Predicted effects of sequence changes in a three-helix interface against a DUF4939 domain

The target is a DUF4939 domain-containing protein from the cichlid fish Astatotilapia calliptera, and the site considered here poses a mixed chemical problem. Its helices present a hydrophobic surface built from W85, V88, V89, V108 and F109, and basic side chains (R81, K84, R100 and R111) stand around and between these residues. An acidic residue, D93, lies in a loop nearby. A binder must therefore cover greasy surface with greasy side chains, answer positive charge with negative charge, and do both without crowding the helices. Structures and changes in binding are all predicted by computation here; none has been measured.

The target sequence is: LEGDSSHPAPQETLAAATAGPSSAATPSSDGPLPSPEPFTGETEKCSGFLAQCSLIFCEQRRFHNNDGAKIAFFVQMLRDRALKWAQVVLNSDPEISFERFVASFKTVFNREECHM

The binder is a minibinder of 77 residues. Its helices 1 and 3 supply most of the modelled contacts, with a smaller contribution from helix 2. Each trial below is compared with the parent sequence, meaning the best design up to that point.

The starting binder sequence is: QNYSHEELLDVMLEAVEENPKVREFVKRNPGSIGFIVEALQSESPEEVAVLMAAKFPNISPEEVLEVIRIVKEYLER

Predicted starting complex, target first:
Amino acid sequence: LEGDSSHPAPQETLAAATAGPSSAATPSSDGPLPSPEPFTGETEKCSGFLAQCSLIFCEQRRFHNNDGAKIAFFVQMLRDRALKWAQVVLNSDPEISFERFVASFKTVFNREECHM
Amino acid sequence: QNYSHEELLDVMLEAVEENPKVREFVKRNPGSIGFIVEALQSESPEEVAVLMAAKFPNISPEEVLEVIRIVKEYLER
């Protein structure tokens, strides 16, 4: 008969788990999503630009809960009158949320497909 | 007097950069840019001014109409 043993903490987990052949780990290869085509203010390209930005913001953790990062990326992809508009807005409200920034962007540039 | 939306936006943005009254107006609410551009195309800018004053609490209709007048001067340059 044997049955002694000192046992340390009951939650000591050495999972000698012979893990099954796969956990559903998707390798998070940092393959870049294609960057959107830069946006110059053409109304017909606005919805495609927004859709590509949205996909990037969902896929990359640096954007999660980070409106400043989203705005910086968004503005980096703007050109010409669209960039000038963004500079005016950010000079006026540097603390603007991304949600409000995009809503304002749509009222100016997404007139064809954005009904208000 | 048939300016495109894009032309009016360019003129509005120029006015913000060059005119202190327009710049201060936009600074109090950056969401106003789109409304001003729409007012420049409107046959009833007074109605747009009233609607803006109702939507933006620190903006009066008189101030909106003054901004519209100033931006129209940039349009004529």

Trial 1 combines L13I and K27D. In the parent sequence, L13 on helix 1 lies against the target's K84 and W85, and K27 on helix 2 rests on the target's S92. In the presence of L13I and K27D, predicted binding to the target appears greatly diminished, and the parent sequence stands. The model no longer settles on a placement of the binder, so there are no new contacts to describe. Leucine and isoleucine are both hydrophobic and differ only in shape, whereas K27D reverses a charge, but the trial does not separate the two effects.

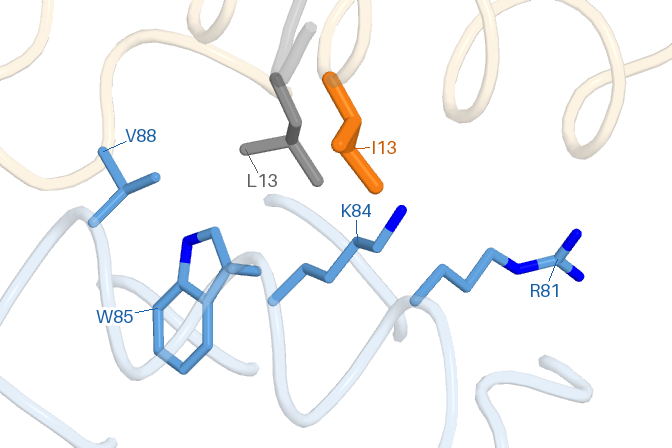
Close-up of L13I with target residues R81, K84, W85 and V88; the old side chain is gray, the new one orange and the target's residues blue. Each close-up shows one of several predicted models, with close polar atoms joined by dashes; the discussion ignores those that don't recur across predictions.

Trial 2 makes the single change G34I. G34 sits on helix 3 and has only a slight contact with the target's V108. Predicted binding of the target by this binder after G34I deteriorates severely, and the change is not kept. No reliable placement of the binder emerges. A plausible reason is size: glycine has no side chain, and the bulk of isoleucine may not fit where helix 3 runs close to the target.

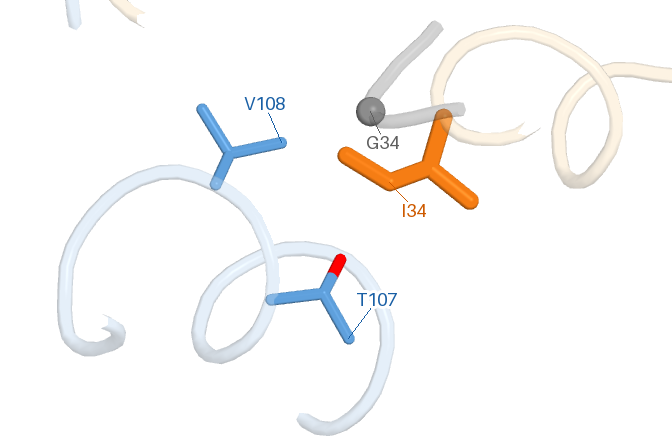
Close-up of G34I with target residues T107 and V108.

Trial 3 makes the change L9H. L9, on helix 1, is buried against the target's R81, V108 and F109. The L9H variant's predicted affinity for the target decreases sharply, and leucine is retained. Once more the model finds no dependable placement. The likely reason is polarity, since histidine is a poor substitute for a purely hydrophobic side chain beside V108 and F109.

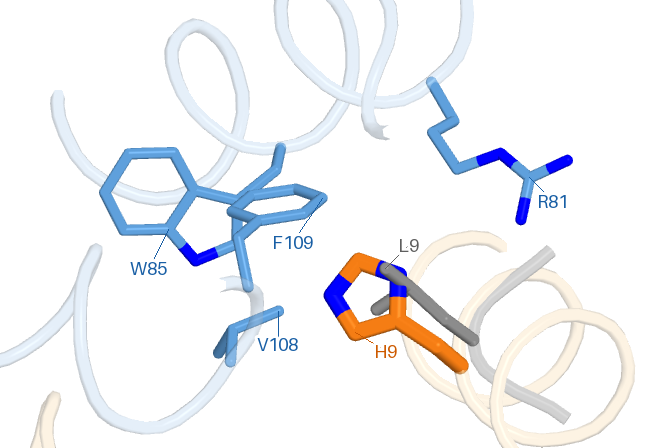
Close-up of L9H with target residues R81, W85, V108 and F109.

Trial 4 makes the change Q41E near the end of helix 3, where Q41 makes only passing contact with the target's R111. In the presence of Q41E, predicted binding to the target appears enhanced, and the variant becomes the new parent sequence. E41 now forms a salt bridge with R111. The inference is simple: glutamine is neutral, while glutamate is of similar size and brings the negative charge that an arginine can pair with.

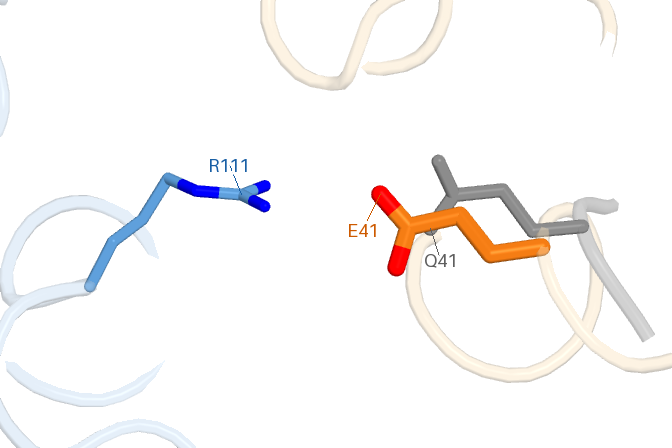
Close-up of Q41E with target residue R111.

Trial 5 combines H5D with L65K. The side chain of H5, on helix 1, hydrogen-bonds to the backbone of the target's V108 and also lies against R111, while L65 on helix 5 has no lasting contact with the target. Predicted binding of the target by this binder after H5D and L65K deteriorates severely, and neither change is carried forward. D5 does form a salt bridge with R111, but the hydrogen bond to V108 is gone, and K65 remains without a lasting contact. Losing that hydrogen bond may cost more than the new charge pair returns, although a contribution from L65K cannot be excluded.

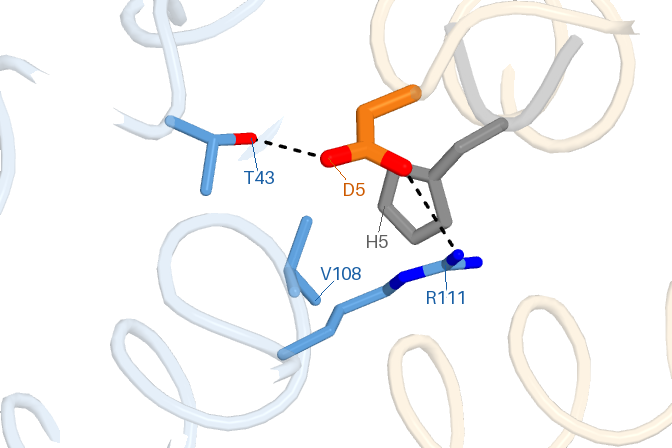
Close-up of H5D with target residues T43, V108 and R111.

Trial 6 makes the change E6T on helix 1, where E6 lies against the target's R81. The E6T variant's predicted affinity for the target is maintained, and the parent sequence is left unchanged. T6 also lies against R81. In the model E6 touches this arginine without forming a salt bridge, which may be why a neutral side chain serves about as well.

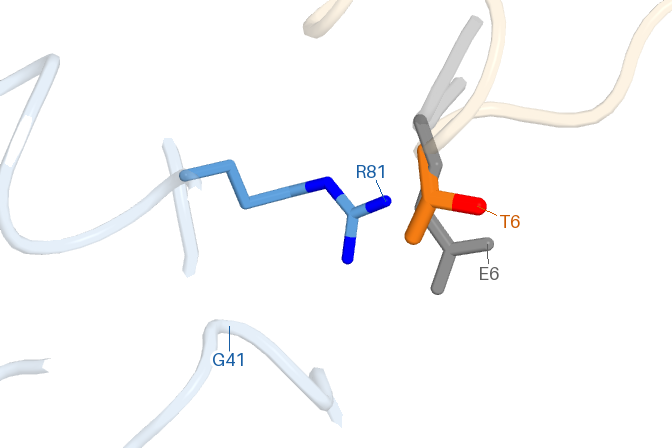
Close-up of E6T with target residues G41 and R81.

Trial 7 returns to that position with E6K and adds I33V. E6 lies against the target's R81, and I33, on helix 3, against the target's W85. In the presence of E6K and I33V, predicted binding to the target appears greatly diminished, and both changes are dropped. The model gives no trustworthy placement from which to read contacts. A lysine facing R81 would set two positive charges against each other, a likely penalty, but I33V also trims a hydrophobic contact and its share is unknown.

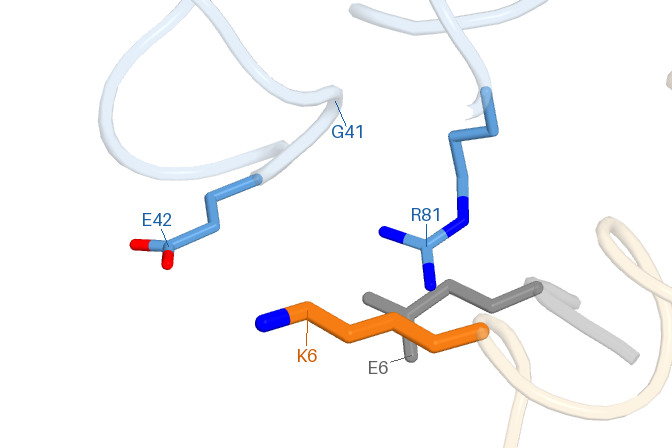
Close-up of E6K with target residues G41, E42 and R81.

Trial 8 makes the change V26L on helix 2, where V26 lightly touches the target's V88 and S92. Predicted binding of the target by this binder after V26L deteriorates, and valine stays. L26 touches the same two residues just as lightly, so the contacts do not account for the result.

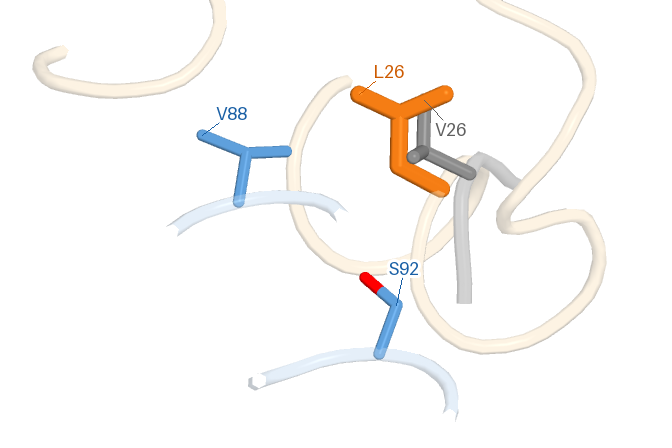
Close-up of V26L with target residues V88 and S92.

Trial 9 combines G31E and E38M, both on helix 3. G31 makes slight contact with the target's S104 and T107. E38 pairs with R111 in the starting design, but in the current parent sequence it has no lasting contact with the target. The G31E and E38M variant's predicted affinity for the target increases, and both changes enter the parent sequence. E31 forms a salt bridge with R100 and lies against R100 and S104, although it also sits near the acidic D93, which should be mildly unfavorable. M38 rests on H115. The new charge pair with R100 probably helps, but the two changes arrive together and their shares cannot be assigned.

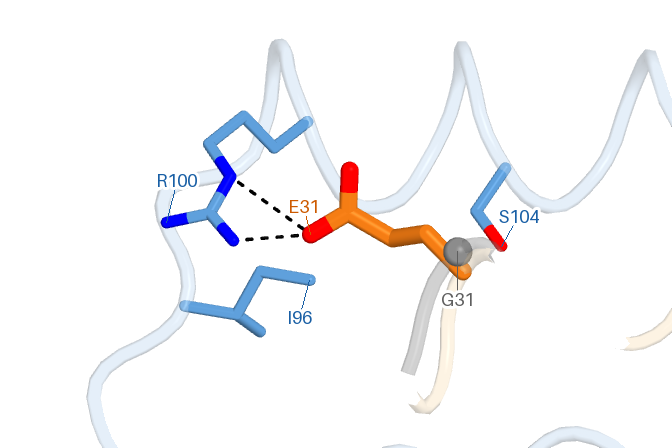
Close-up of G31E with target residues I96, R100 and S104.

Trial 10 combines Q1S and H5R. Q1 lies in the loop ahead of helix 1 and has no lasting contact with the target; H5 hydrogen-bonds to the backbone of V108 and lies against R111. In the presence of Q1S and H5R, predicted binding to the target appears diminished, and the parent sequence stands. R5 still lies against R111, but the hydrogen bond to V108 is lost, and S1 makes no lasting contact. Elsewhere, F35 loses its contact with T107 and E31 is no longer close to D93. Two arginines side by side should repel, which offers a likely reason.

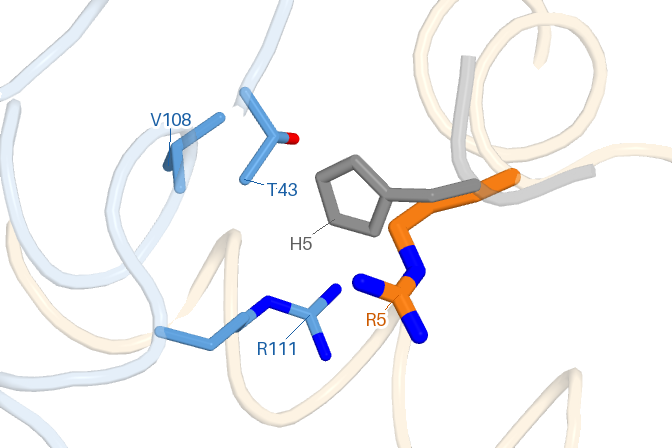
Close-up of H5R with target residues T43, V108 and R111.

Trial 11 makes the change F35Y on helix 3, where F35 lies against the target's T107. Predicted binding of the target by this binder after F35Y deteriorates, and phenylalanine is kept. Y35 has no lasting contact with the target, and E31 moves away from D93. Tyrosine keeps the aromatic ring but adds a polar hydroxyl group, which may be unwelcome here.

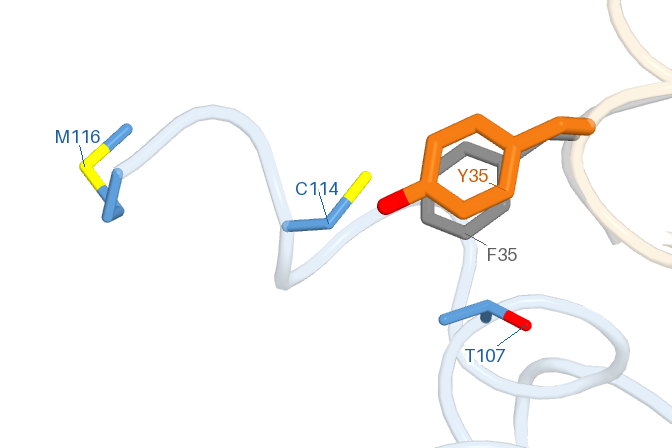
Close-up of F35Y with target residues T107, C114 and M116.

Trial 12 makes the change K27N on helix 2. In the current parent sequence, K27 only grazes the target's S92. The K27N variant's predicted affinity for the target is maintained, and lysine remains in place. N27 forms a hydrogen bond with S92, yet this brings no predicted gain. One hydrogen bond between polar groups that water can also satisfy may add little.

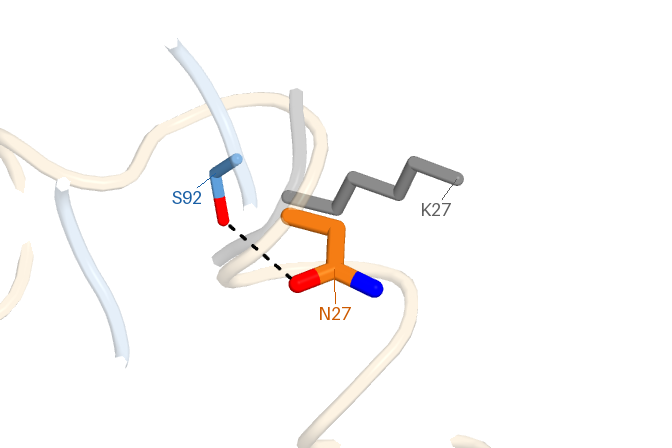
Close-up of K27N with target residue S92.

Trial 13 combines L9A and E41A. L9 is buried against the target's R81, V108 and F109, and E41 holds its salt bridge with R111. In the presence of L9A and E41A, predicted binding to the target appears greatly diminished, and neither change is kept. A9 has only a light touch on R81, and A41 reaches nothing lastingly. The whole binder shifts: D10 loses its salt bridge with R81, H5 moves against R81, and P30 trades S92 for I96 while its backbone hydrogen-bonds to S104. E31 also leaves the vicinity of D93. Alanine offers too little surface to replace leucine and no charge to replace glutamate, so both losses plausibly matter.

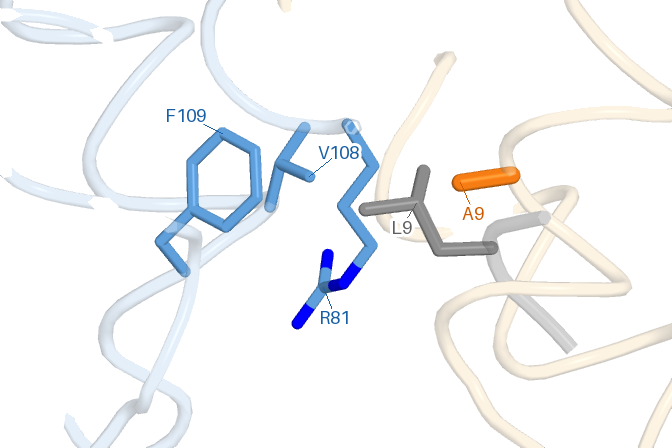
Close-up of L9A with target residues R81, V108 and F109.

Trial 14 combines E31K and M38E. E31 forms a salt bridge with R100, touches S104 and sits near D93, while M38 rests on H115. Predicted binding of the target by this binder after E31K and M38E deteriorates severely, and the parent sequence stands. K31 still lies against S104 but no longer engages R100, and E38 makes only marginal contact with R111. P30 also loses S92, and F35 loses T107. Placing a positive charge near R100 in place of a negative one is a likely cause, though M38E may contribute.

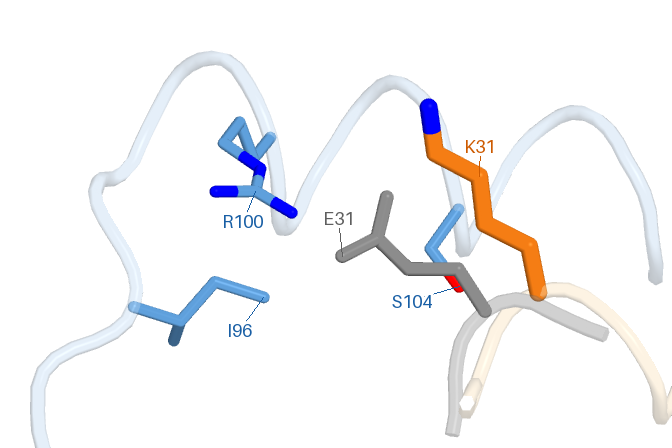
Close-up of E31K with target residues I96, R100 and S104.

Trial 15 makes the change V26P on helix 2, where V26 lightly touches V88 and S92. The V26P variant's predicted affinity for the target decreases, and valine is retained. P26 has the same light contacts, but P30 exchanges S92 for I96, F35 loses T107, and E31 is no longer close to D93. Proline lacks the backbone hydrogen that helices use for their internal bonding, so a disturbance of helix 2 is possible.

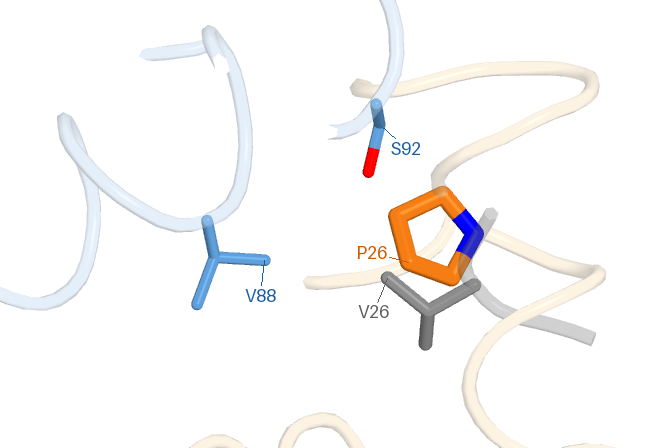
Close-up of V26P with target residues V88 and S92.

Trial 16 combines L51A and M52V on helix 4, where neither L51 nor M52 has a lasting contact with the target. In the presence of L51A and M52V, predicted binding to the target appears unaffected, and the parent sequence is not altered. A51 and V52 likewise make no lasting contact, which fits a pair of positions outside the interface.

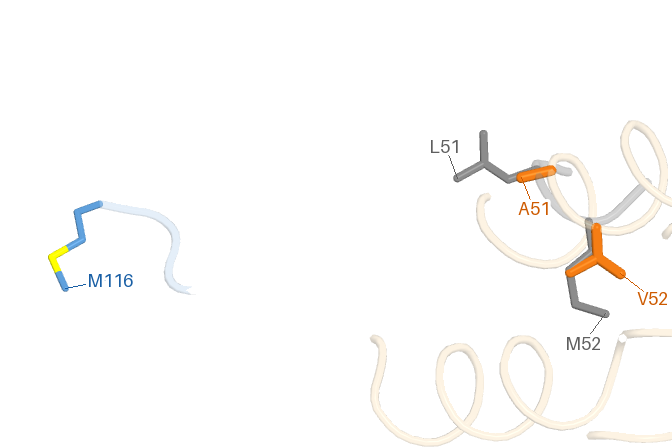
Close-up of L51A and M52V with target residue M116.

Trial 17 combines H5S and P30I. H5 hydrogen-bonds to the backbone of V108 and lies against R111; P30, on helix 3, lies against V89 and S92. Predicted binding of the target by this binder after H5S and P30I deteriorates severely, and both changes are dropped. S5 forms a hydrogen bond with R111 but none with V108. I30 keeps V89 and exchanges S92 for D93, while E31 moves away from D93. Serine is smaller than histidine and may not span the same contacts, but the effect of P30I is not isolated.

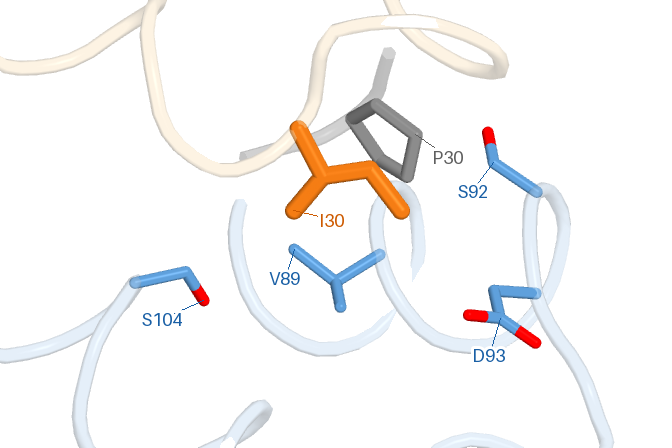
Close-up of P30I with target residues V89, S92, D93 and S104.

Trial 18 makes the change D10G on helix 1, where D10 forms a salt bridge with the target's R81. The D10G variant's predicted affinity for the target decreases sharply, and aspartate is kept. G10 has no lasting contact, and E31 is no longer near D93. The probable reason is the lost charge pair, which leaves R81 without its acidic partner.

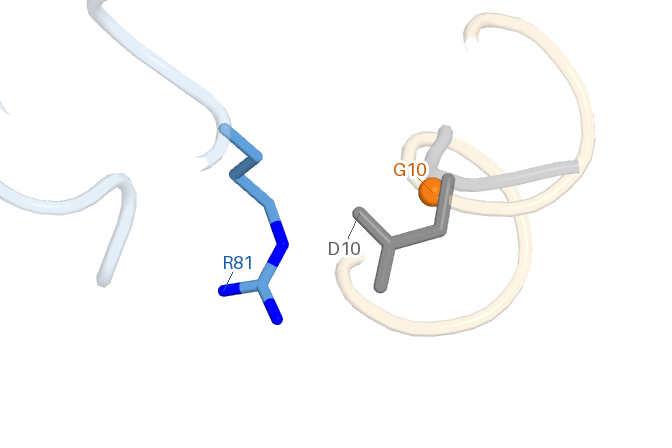
Close-up of D10G with target residue R81.

Trial 19 combines P30S and F35H, both on helix 3. P30 lies against V89 and S92, and F35 against T107. In the presence of P30S and F35H, predicted binding to the target appears greatly diminished, and the parent sequence stands. S30 turns to W85 and loses V89 and S92; H35 touches T107 and C114 only lightly. L13 gains contact with R81, and E31 leaves D93. Both changes replace hydrophobic side chains with more polar ones, a likely handicap, though their effects cannot be separated.

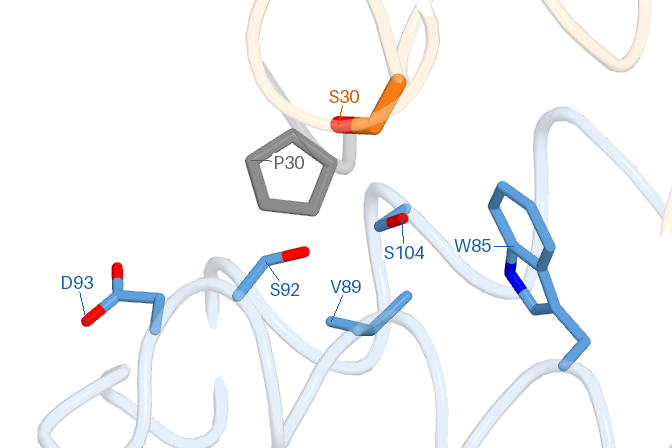
Close-up of P30S with target residues W85, V89, S92, D93 and S104.

The best design overall is the parent sequence established in trial 9, which differs from the starting design by Q41E, G31E and E38M. Its binding is predicted to be far better than that of the starting design.

The final binder sequence is: QNYSHEELLDVMLEAVEENPKVREFVKRNPESIGFIVMALESESPEEVAVLMAAKFPNISPEEVLEVIRIVKEYLER

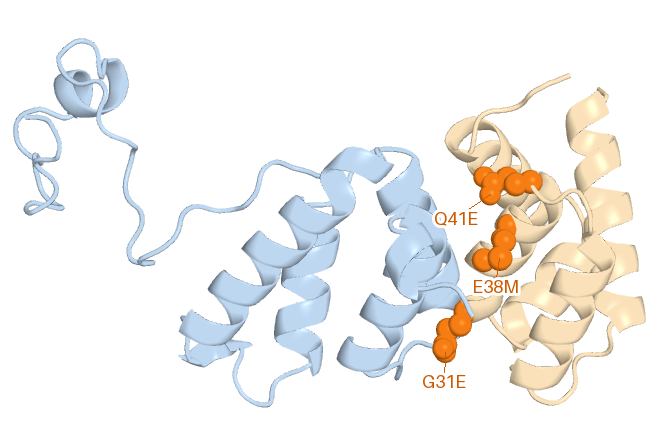
The whole final complex, with the target in pale blue, the binder in pale orange and the side chains that differ from the start as orange spheres.

Taken together, the predictions favor a binder that meets this target with two helices, each combining hydrophobic contacts with well-placed acids. On helix 1, position 9 favors leucine against R81, V108 and F109: histidine alone is predicted to be very costly, and alanine fares badly in company with another change. Position 10 favors aspartate to pair with R81. Position 5 favors histidine, since aspartate, arginine and serine all lose the hydrogen bond to the backbone of V108, although each was tried alongside a second change. Position 6 is more tolerant, accepting glutamate or threonine, with lysine suspect beside R81.

On helix 3, position 41 favors glutamate to pair with R111, the clearest single gain. Glutamate at position 31, facing R100, and methionine at position 38, against H115, are favored as a pair, and their separate worth is unknown. Position 34 favors glycine and position 35 phenylalanine. Proline at position 30 and the hydrophobic residues at positions 13 and 33 are best left alone, though this advice rests only on combined changes. On helix 2, valine is favored at position 26 for reasons the contacts do not show, while position 27 tolerates lysine or asparagine.

What the predictions advise against is positive charge facing the target's arginines, polar side chains in place of the hydrophobic ones, and added bulk where helix 3 runs close to the target. They also caution that a new hydrogen bond or salt bridge does not guarantee a gain if an established contact is lost to make it.